User: What surface does this minibinder cover on its target, a periplasmic heavy metal sensor from Muribaculaceae?

Target sequence: MNFKHITYLLLGLTLLITSAPGIYAQDNKRKPDRKEWFRQMRQFKHKFLVKELSLTQQQQDDFFPVYDSMQEEIEKLQRATNQTCRKISRSEKAVSDADYLHAARQATELKAREGAIEEMYFDKFSQVLTPKQMFQLHAAERKFTREIMRQHSKMAKRKNNK

Starting binder: TLLELFVRLGNAKGNPEEAERVMGEIAEALKEKLEDDEDLDVDEAVDFVYAAYQDFLETGDEEQFYYNMNYLL

A model of the two together, with the target as the first chain:
Amino acid sequence: MNFKHITYLLLGLTLLITSAPGIYAQDNKRKPDRKEWFRQMRQFKHKFLVKELSLTQQQQDDFFPVYDSMQEEIEKLQRATNQTCRKISRSEKAVSDADYLHAARQATELKAREGAIEEMYFDKFSQVLTPKQMFQLHAAERKFTREIMRQHSKMAKRKNNK
Amino acid sequence: TLLELFVRLGNAKGNPEEAERVMGEIAEALKEKLEDDEDLDVDEAVDFVYAAYQDFLETGDEEQFYYNMNYLL
Repeated sequence: MNFKHITYLLLGLTLLITSAPGIYAQDNKRKPDRKEWFRQMRQFKHKFLVKELSLTQQQQDDFFPVYDSMQEEIEKLQRATNQTCRKISRSEKAVSDADYLHAARQATELKAREGAIEEMYFDKFSQVLTPKQMFQLHAAERKFTREIMRQHSKMAKRKNNK
Repeated sequence: TLLELFVRLGNAKGNPEEAERVMGEIAEALKEKLEDDEDLDVDEAVDFVYAAYQDFLETGDEEQFYYNMNYLL
């Protein structure tokens, strides 16, 4: 039931964010609660990792605050990179060579800088997780990515809804 | 790069012809990037980009869109 249950929860969270409170509260329909969406995605990922790593309650209490801090640093880096690239792409005025090179370097270094952040947190995680759980963490994150992609793909309902 | 293509896709809101053209370029880039990937399926990745873009057209939320796209970088 794991993946199907997670699938249903992810679909429910997405529909909840976009459908219920905003549409019935005047103009709230046009302003989806972005903050709540990200909070629910984070909680969904927590539940996924608890199951995948078989985390004890103590491990959950000690691990997730540190894990979330690392994720926030990575997300901030990603947002900064995306914003730089978006600004360059949208510019109606000539973009300087320096600005092009800055954006290109930022994009090129993104994954390496994400890895550096992960490295900074490794010892903190190892104090809470078992060595086996530490090894499984990378696979669990890849599995979560695959699950997210699979769920969004199914929700697309593309050509078959003519 | 793939990041540049995602940015172009997000900027193509309101221009369905450009969006379709960029989606084609994204599909080709993902085929190359994921050719030997044992974990990620190219067709599911393309569908994921399409679904995320459709959600973006409905919500207008760029932050959610680029957050989702970062899974593929």

Expert: It covers a helical surface where the target's hydrophobic Trp37, Phe38, Phe144, Ile148 and Met149 lie among arginines, including Arg34, Arg86 and Arg90. All structures and binding changes here are computed predictions, not measurements. Each round alters the binder and is compared with the baseline, the best design so far.

User: What does p.Glu62Gln + p.Tyr71Phe do? In helix 4, Glu62 forms salt bridges with target Arg86 and Arg90, while Tyr71 rests on target Phe144, Thr145 and Ile148.

Expert: Predicted affinity decreases, and the baseline stays. No reliable pose emerges, so the lost charge, the lost hydroxyl or both could be responsible.

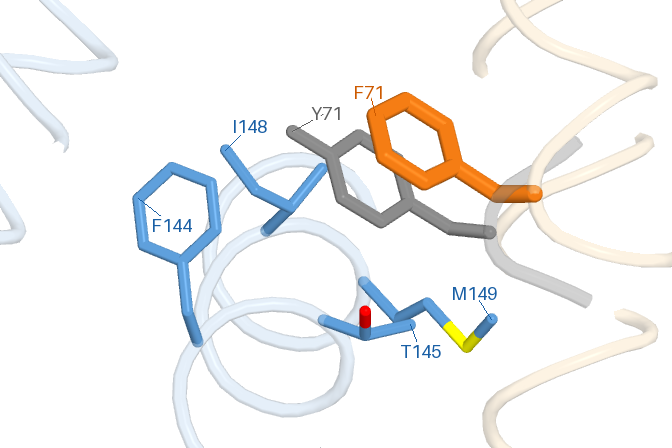
Binder p.Tyr71Phe near target Phe144, Thr145, Ile148 and Met149, with the old side chain gray, the new one orange and target residues blue. These views use one predicted model apiece and draw its polar contacts as dashes; the description keeps to bonds found in a majority of the models.

User: And p.Leu40Asn? This loop leucine lies against target Arg146 and Met149.

Expert: The variant is dropped because predicted affinity decreases. Its placement is uncertain, but a polar amide probably covers the methionine less well than leucine.

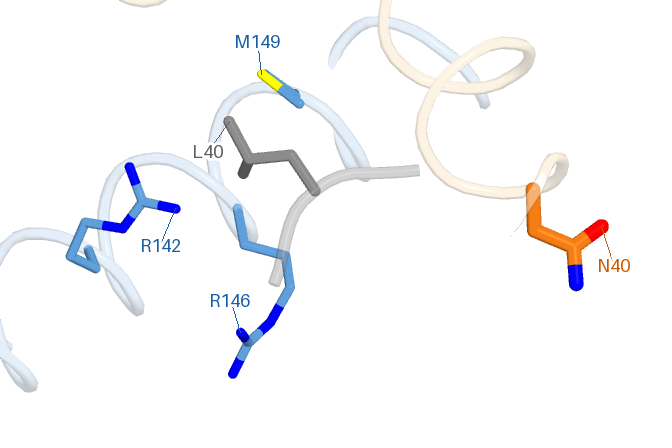
Binder p.Leu40Asn, overlaid on the earlier pose, near target Arg142, Arg146 and Met149.

User: Next is p.Glu63Leu, in helix 4. The glutamate touches target Arg34 and Phe38 and pairs with Arg79.

Expert: Predicted affinity decreases sharply, so Glu63 stays. There is no dependable pose, though a site flanked by arginines plausibly needs the negative charge.

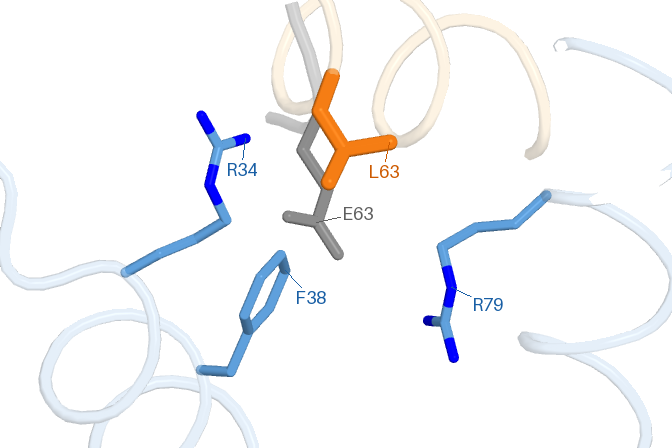
Binder p.Glu63Leu near target Arg34, Phe38 and Arg79.

User: What about p.Arg8Lys + p.Glu44Gln + p.Ala51Glu? Arg8 has no lasting target contact. In helix 3, Glu44 pairs with target Arg150 and Ala51 meets target His152.

Expert: A large decrease in predicted affinity rules out the set. Losing a salt bridge or putting a charge into a close contact could hurt, but the pose is unresolved and no change is isolated.

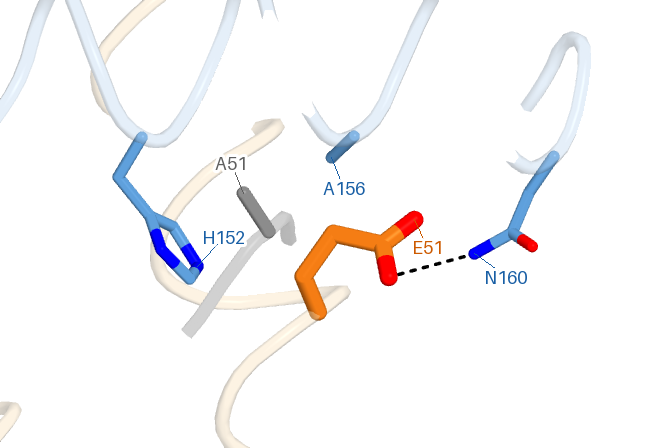
Binder p.Ala51Glu near target His152, Ala156 and Asn160.

User: How does p.Asn68Leu fare? This helix 4 asparagine only grazes target Trp37 and His152.

Expert: Predicted affinity increases, and Leu68 enters the baseline. It nestles against both rings, which likely suit a hydrocarbon side chain better than an amide that prefers water.

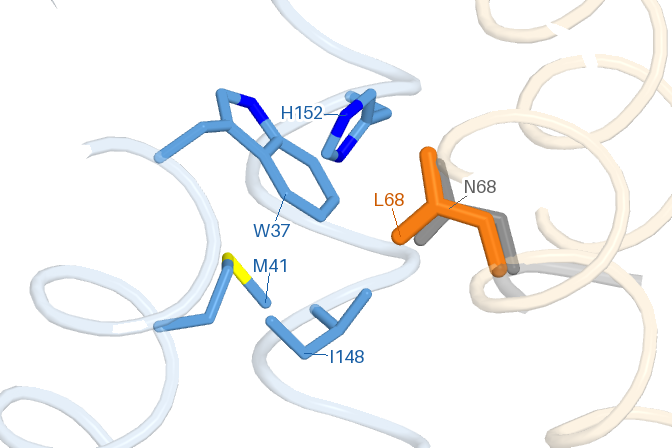
Binder p.Asn68Leu near target Trp37, Met41, Ile148 and His152.

User: Then p.Asp41Glu + p.Gln54Lys? Loop residue Asp41 brushes target Met149, and Gln54 in helix 3 has no regular partner.

Expert: Predicted affinity is about the same, so neither is kept. Glu41 holds no contact, while Lys54 hydrogen-bonds to target Asn160, perhaps too exposed to water to add much.

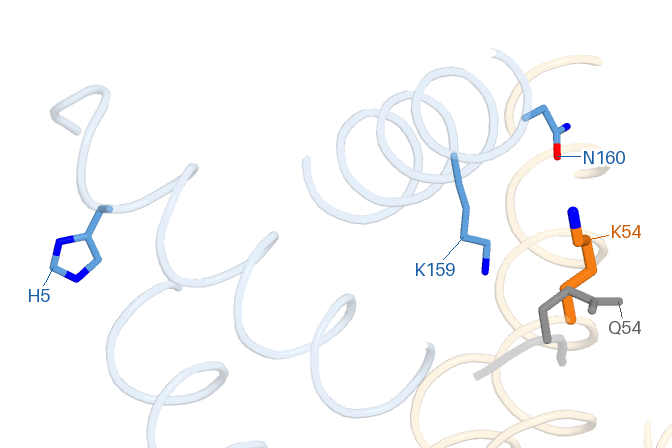
Binder p.Gln54Lys near target His5, Lys159 and Asn160.

User: What of p.Gln54Asn + p.Leu72Ile? Gln54 is again unengaged, and Leu72 in helix 4 now only skims target Met149.

Expert: The baseline stands, with predicted affinity essentially unchanged. Asn54 finds no partner, Ile72 settles on target Met149, and binder Glu62 leans on target Arg86. Either leucine isomer seems adequate here.

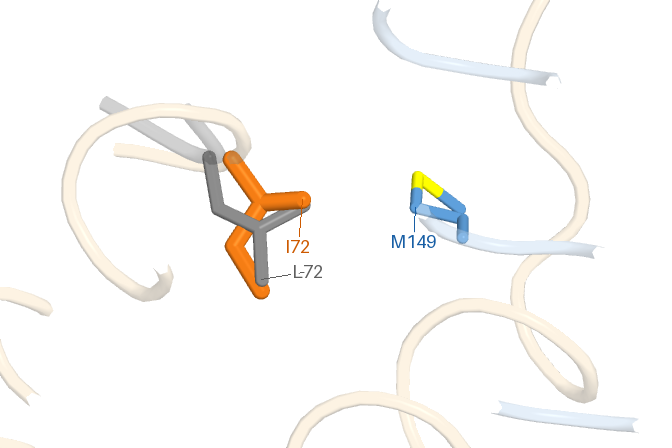
Binder p.Leu72Ile beside target Met149.

User: And p.Gln64Ile? This helix 4 glutamine lies on target Trp37 and Phe38.

Expert: Predicted affinity holds level, and Gln64 remains. Isoleucine keeps both aromatic contacts and adds target Pro32, so extra hydrophobicity apparently offers little at this spot.

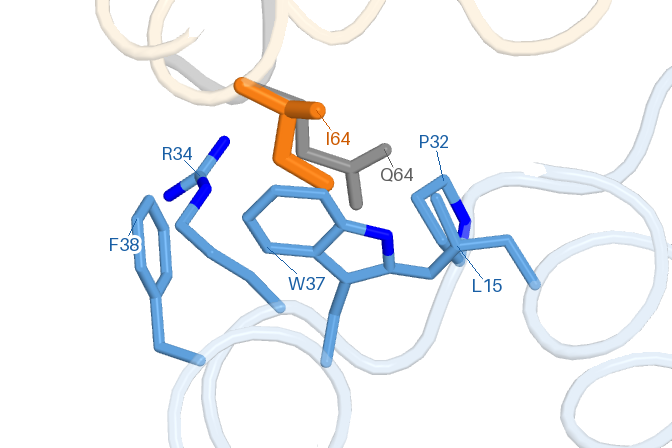
Binder p.Gln64Ile near target Pro32, Arg34, Trp37 and Phe38.

User: Consider p.Leu40Trp + p.Glu58Asn + p.Gln64Trp. Leu40 covers target Thr145, Arg146 and Met149, Glu58 has no stable contact, and Gln64 sits on target Trp37 and Phe38.

Expert: Together they decrease predicted affinity and are discarded. Trp40 loses target Arg146, and Asn58 stays unengaged. Trp64 adds target Ile17 and Met41, but binder Tyr67 and Leu68 leave target Trp37. Despite fresh contacts elsewhere, the bulky rings may disrupt existing packing.

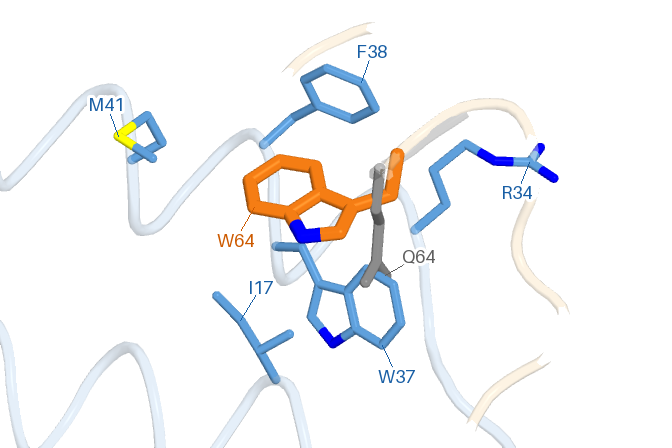
Binder p.Gln64Trp near target Ile17, Trp37, Phe38 and Met41.

User: What happens with p.Asn11Asp + p.Ala52Val + p.Tyr66Asp? Asn11 in helix 1 hydrogen-bonds to target Ser89 and Arg90, and Ala52 has no firm contact. Tyr66 in helix 4 rests against target Asn82 and Arg86.

Expert: This set increases predicted affinity and becomes the baseline. Asp11 keeps target Ser89 and makes salt bridges with Arg86 and Arg90. Asp66 keeps target Asn82 and pairs with Arg86, while Val52 grazes target His152. Charge matching is a plausible reason, though no single change can claim the gain.

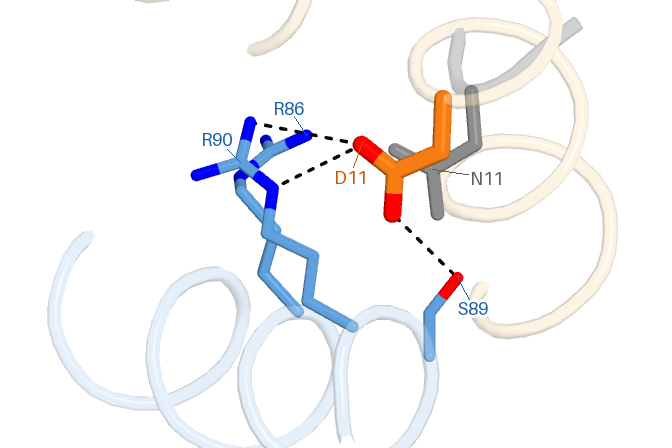
Binder p.Asn11Asp near target Arg86, Ser89 and Arg90.

User: What if p.Asp11Asn reverses one of those? Asp11 engages target Arg86, Ser89 and Arg90.

Expert: Predicted affinity hardly moves, so the baseline retains Asp11. Asparagine gives up the salt bridges but hydrogen-bonds to target Ser89 and Arg90. This suggests the earlier gain owes more to binder Asp66, Val52 or both.

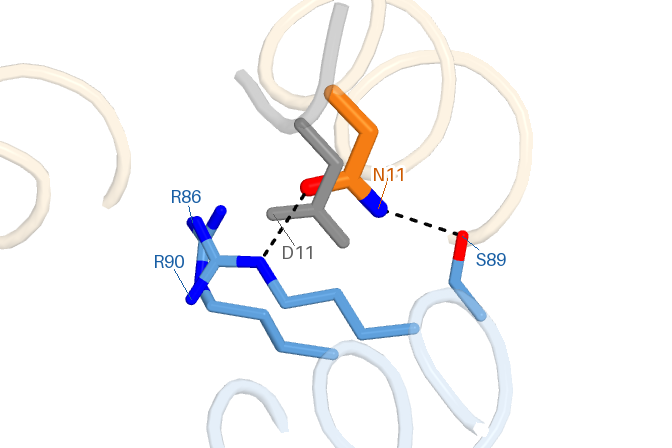
Binder p.Asp11Asn near target Arg86, Ser89 and Arg90.

User: Now p.Ala51Tyr + p.Leu68Met? Ala51 lightly touches target His152 and Ala156, and Leu68 presses on target Trp37.

Expert: No clear change in predicted affinity follows, and neither is adopted. The binder shifts, with Tyr51 on target His152, Met155 and Ala156, and Met68 on target Trp37, Met41 and His152. The contacts don't explain why broader coverage brings no gain.

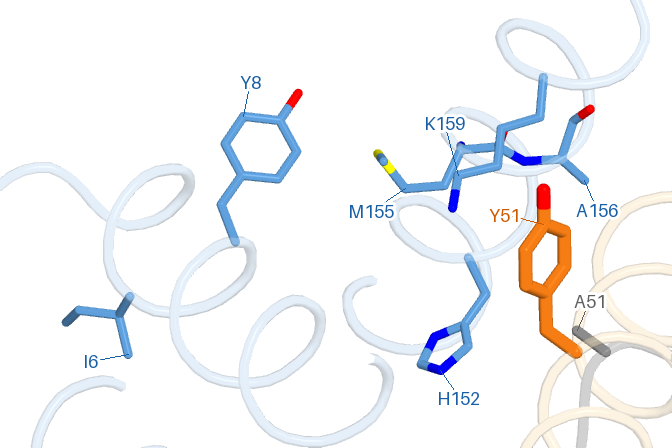
Binder p.Ala51Tyr near target His152, Met155, Ala156 and Lys159.

User: How about p.Asp66Arg + p.Leu68Tyr + p.Leu72Ile? Asp66 meets target Asn82 and pairs with Arg86, Leu68 contacts target Trp37, and Leu72 contacts target Met149.

Expert: Predicted affinity decreases steeply, and the baseline holds. Arg66 loses the salt bridge and approaches the target's positive Arg79, while binder Glu63 loses its pairing with target Arg34. Tyr68 touches target Trp37, Ile148 and His152, and Ile72 keeps Met149. Repulsion is a likely cause, although the tyrosine's bulk may contribute.

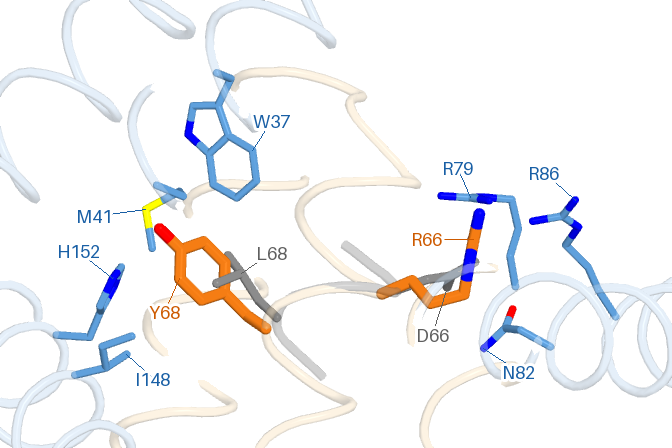
Binder p.Leu68Tyr + p.Asp66Arg near target Trp37, Arg79, Asn82, Arg86 and His152.

User: And p.Glu44Gln + p.Asp47Gln + p.Asn70Leu? Both helix 3 acids lie against target Ser153, and Asn70 in helix 4 meets target Gln78.

Expert: With predicted affinity decreasing, these are left behind. Gln44 moves to target Met149, Gln47 only brushes target Ser153, and Leu70 stays on target Gln78. Removing acids near the target's Arg150 and Lys157 may weaken attraction, or leucine may suit its polar neighbour poorly.

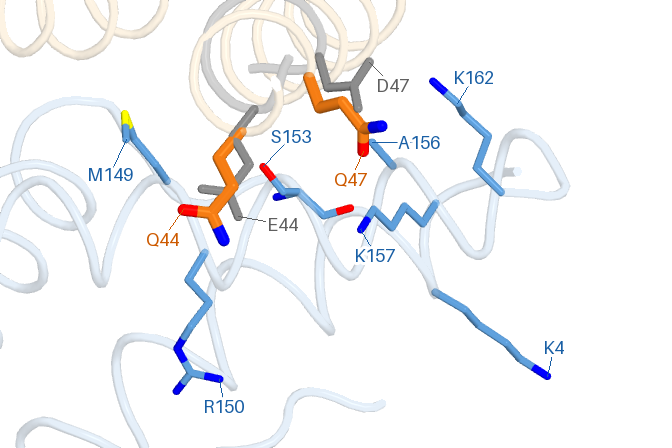
Binder p.Asp47Gln + p.Glu44Gln near target Met149, Arg150, Ser153 and Lys157.

User: What comes of p.Glu44Thr + p.Asp66Lys + p.Asn70Leu? The original residues contact target Ser153, Asn82 with Arg86, and Gln78, respectively.

Expert: The decrease in predicted affinity is large, and nothing carries forward. No trustworthy pose is available, but a positive charge at binder position 66 again accompanies a heavy loss, consistent with repulsion from target arginines.

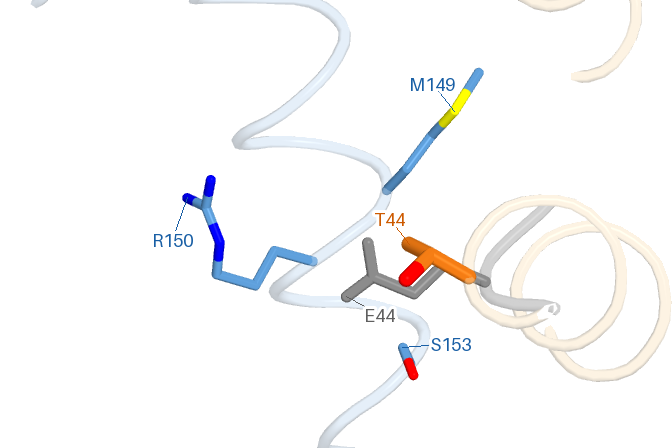
Binder p.Glu44Thr near target Met149, Arg150 and Ser153.

User: What does p.Gln64Val do? Gln64 still lies on target Trp37 and Phe38.

Expert: It decreases predicted affinity, so glutamine stays. Valine leaves both rings and just grazes target Arg34. The binder shifts, and its Asp55 replaces Glu63 as that arginine's partner. Since isoleucine is tolerated, valine is probably too short.

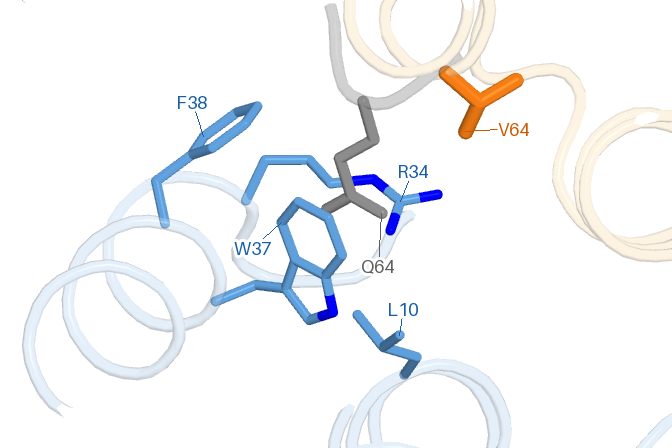
Binder p.Gln64Val near target Arg34, Trp37 and Phe38.

User: And p.Glu4Met + p.Val7Ile, in helix 1? Glu4 has no persistent contact, while Val7 touches target Cys85 and Arg86.

Expert: Predicted affinity increases, and both join the baseline. Met4 reaches target Cys85 as binder Leu3 leaves it, and Ile7 keeps valine's partners. The pair may give the cysteine a snugger nonpolar cover.

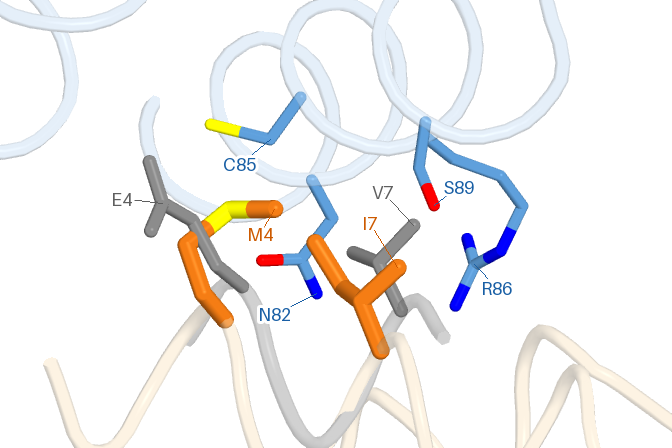
Binder p.Val7Ile + p.Glu4Met near target Asn82, Cys85, Arg86 and Ser89.

User: Which design is best overall?

Expert: The one carrying p.Glu4Met + p.Val7Ile + p.Asn11Asp + p.Ala52Val + p.Tyr66Asp + p.Asn68Leu. Its predicted affinity is far above the starting binder's, and its interface is confidently modelled.

Final binder: TLLMLFIRLGDAKGNPEEAERVMGEIAEALKEKLEDDEDLDVDEAVDFVYAVYQDFLETGDEEQFDYLMNYLL

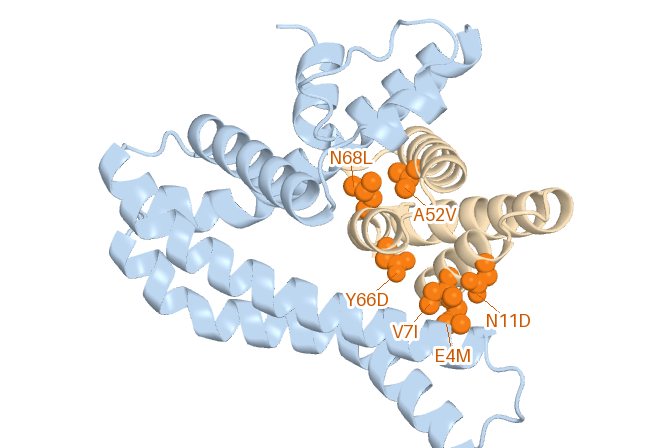
The final complex, with the target pale blue, the binder pale orange and side chains that differ from the start as orange spheres.

User: So what does this target want from a binder?

Expert: The predictions favor well-fitted nonpolar side chains surrounded by acids. Binder Leu68 suits target Trp37 and His152, Leu40 suits the patch around target Met149, and Met4 with Ile7 covers target Cys85. Binder Phe48, Tyr67 and Tyr71 supply aromatic packing, though none is varied alone. Position 64 needs the reach of glutamine or isoleucine, while position 11 accepts aspartate or asparagine.

Among the binder's acids, Glu63, paired with target Arg34 in the final model, has the clearest support. Glu62 and Asp66 near target Arg86, and Glu44 and Asp47 near target Ser153, also look worth keeping, on evidence from combined changes.

The predictions argue against removing those acids, a positive charge at binder position 66, asparagine at 40, valine at 64, and tryptophans at 40 and 64 together. Extra contacts alone do not reliably increase predicted affinity.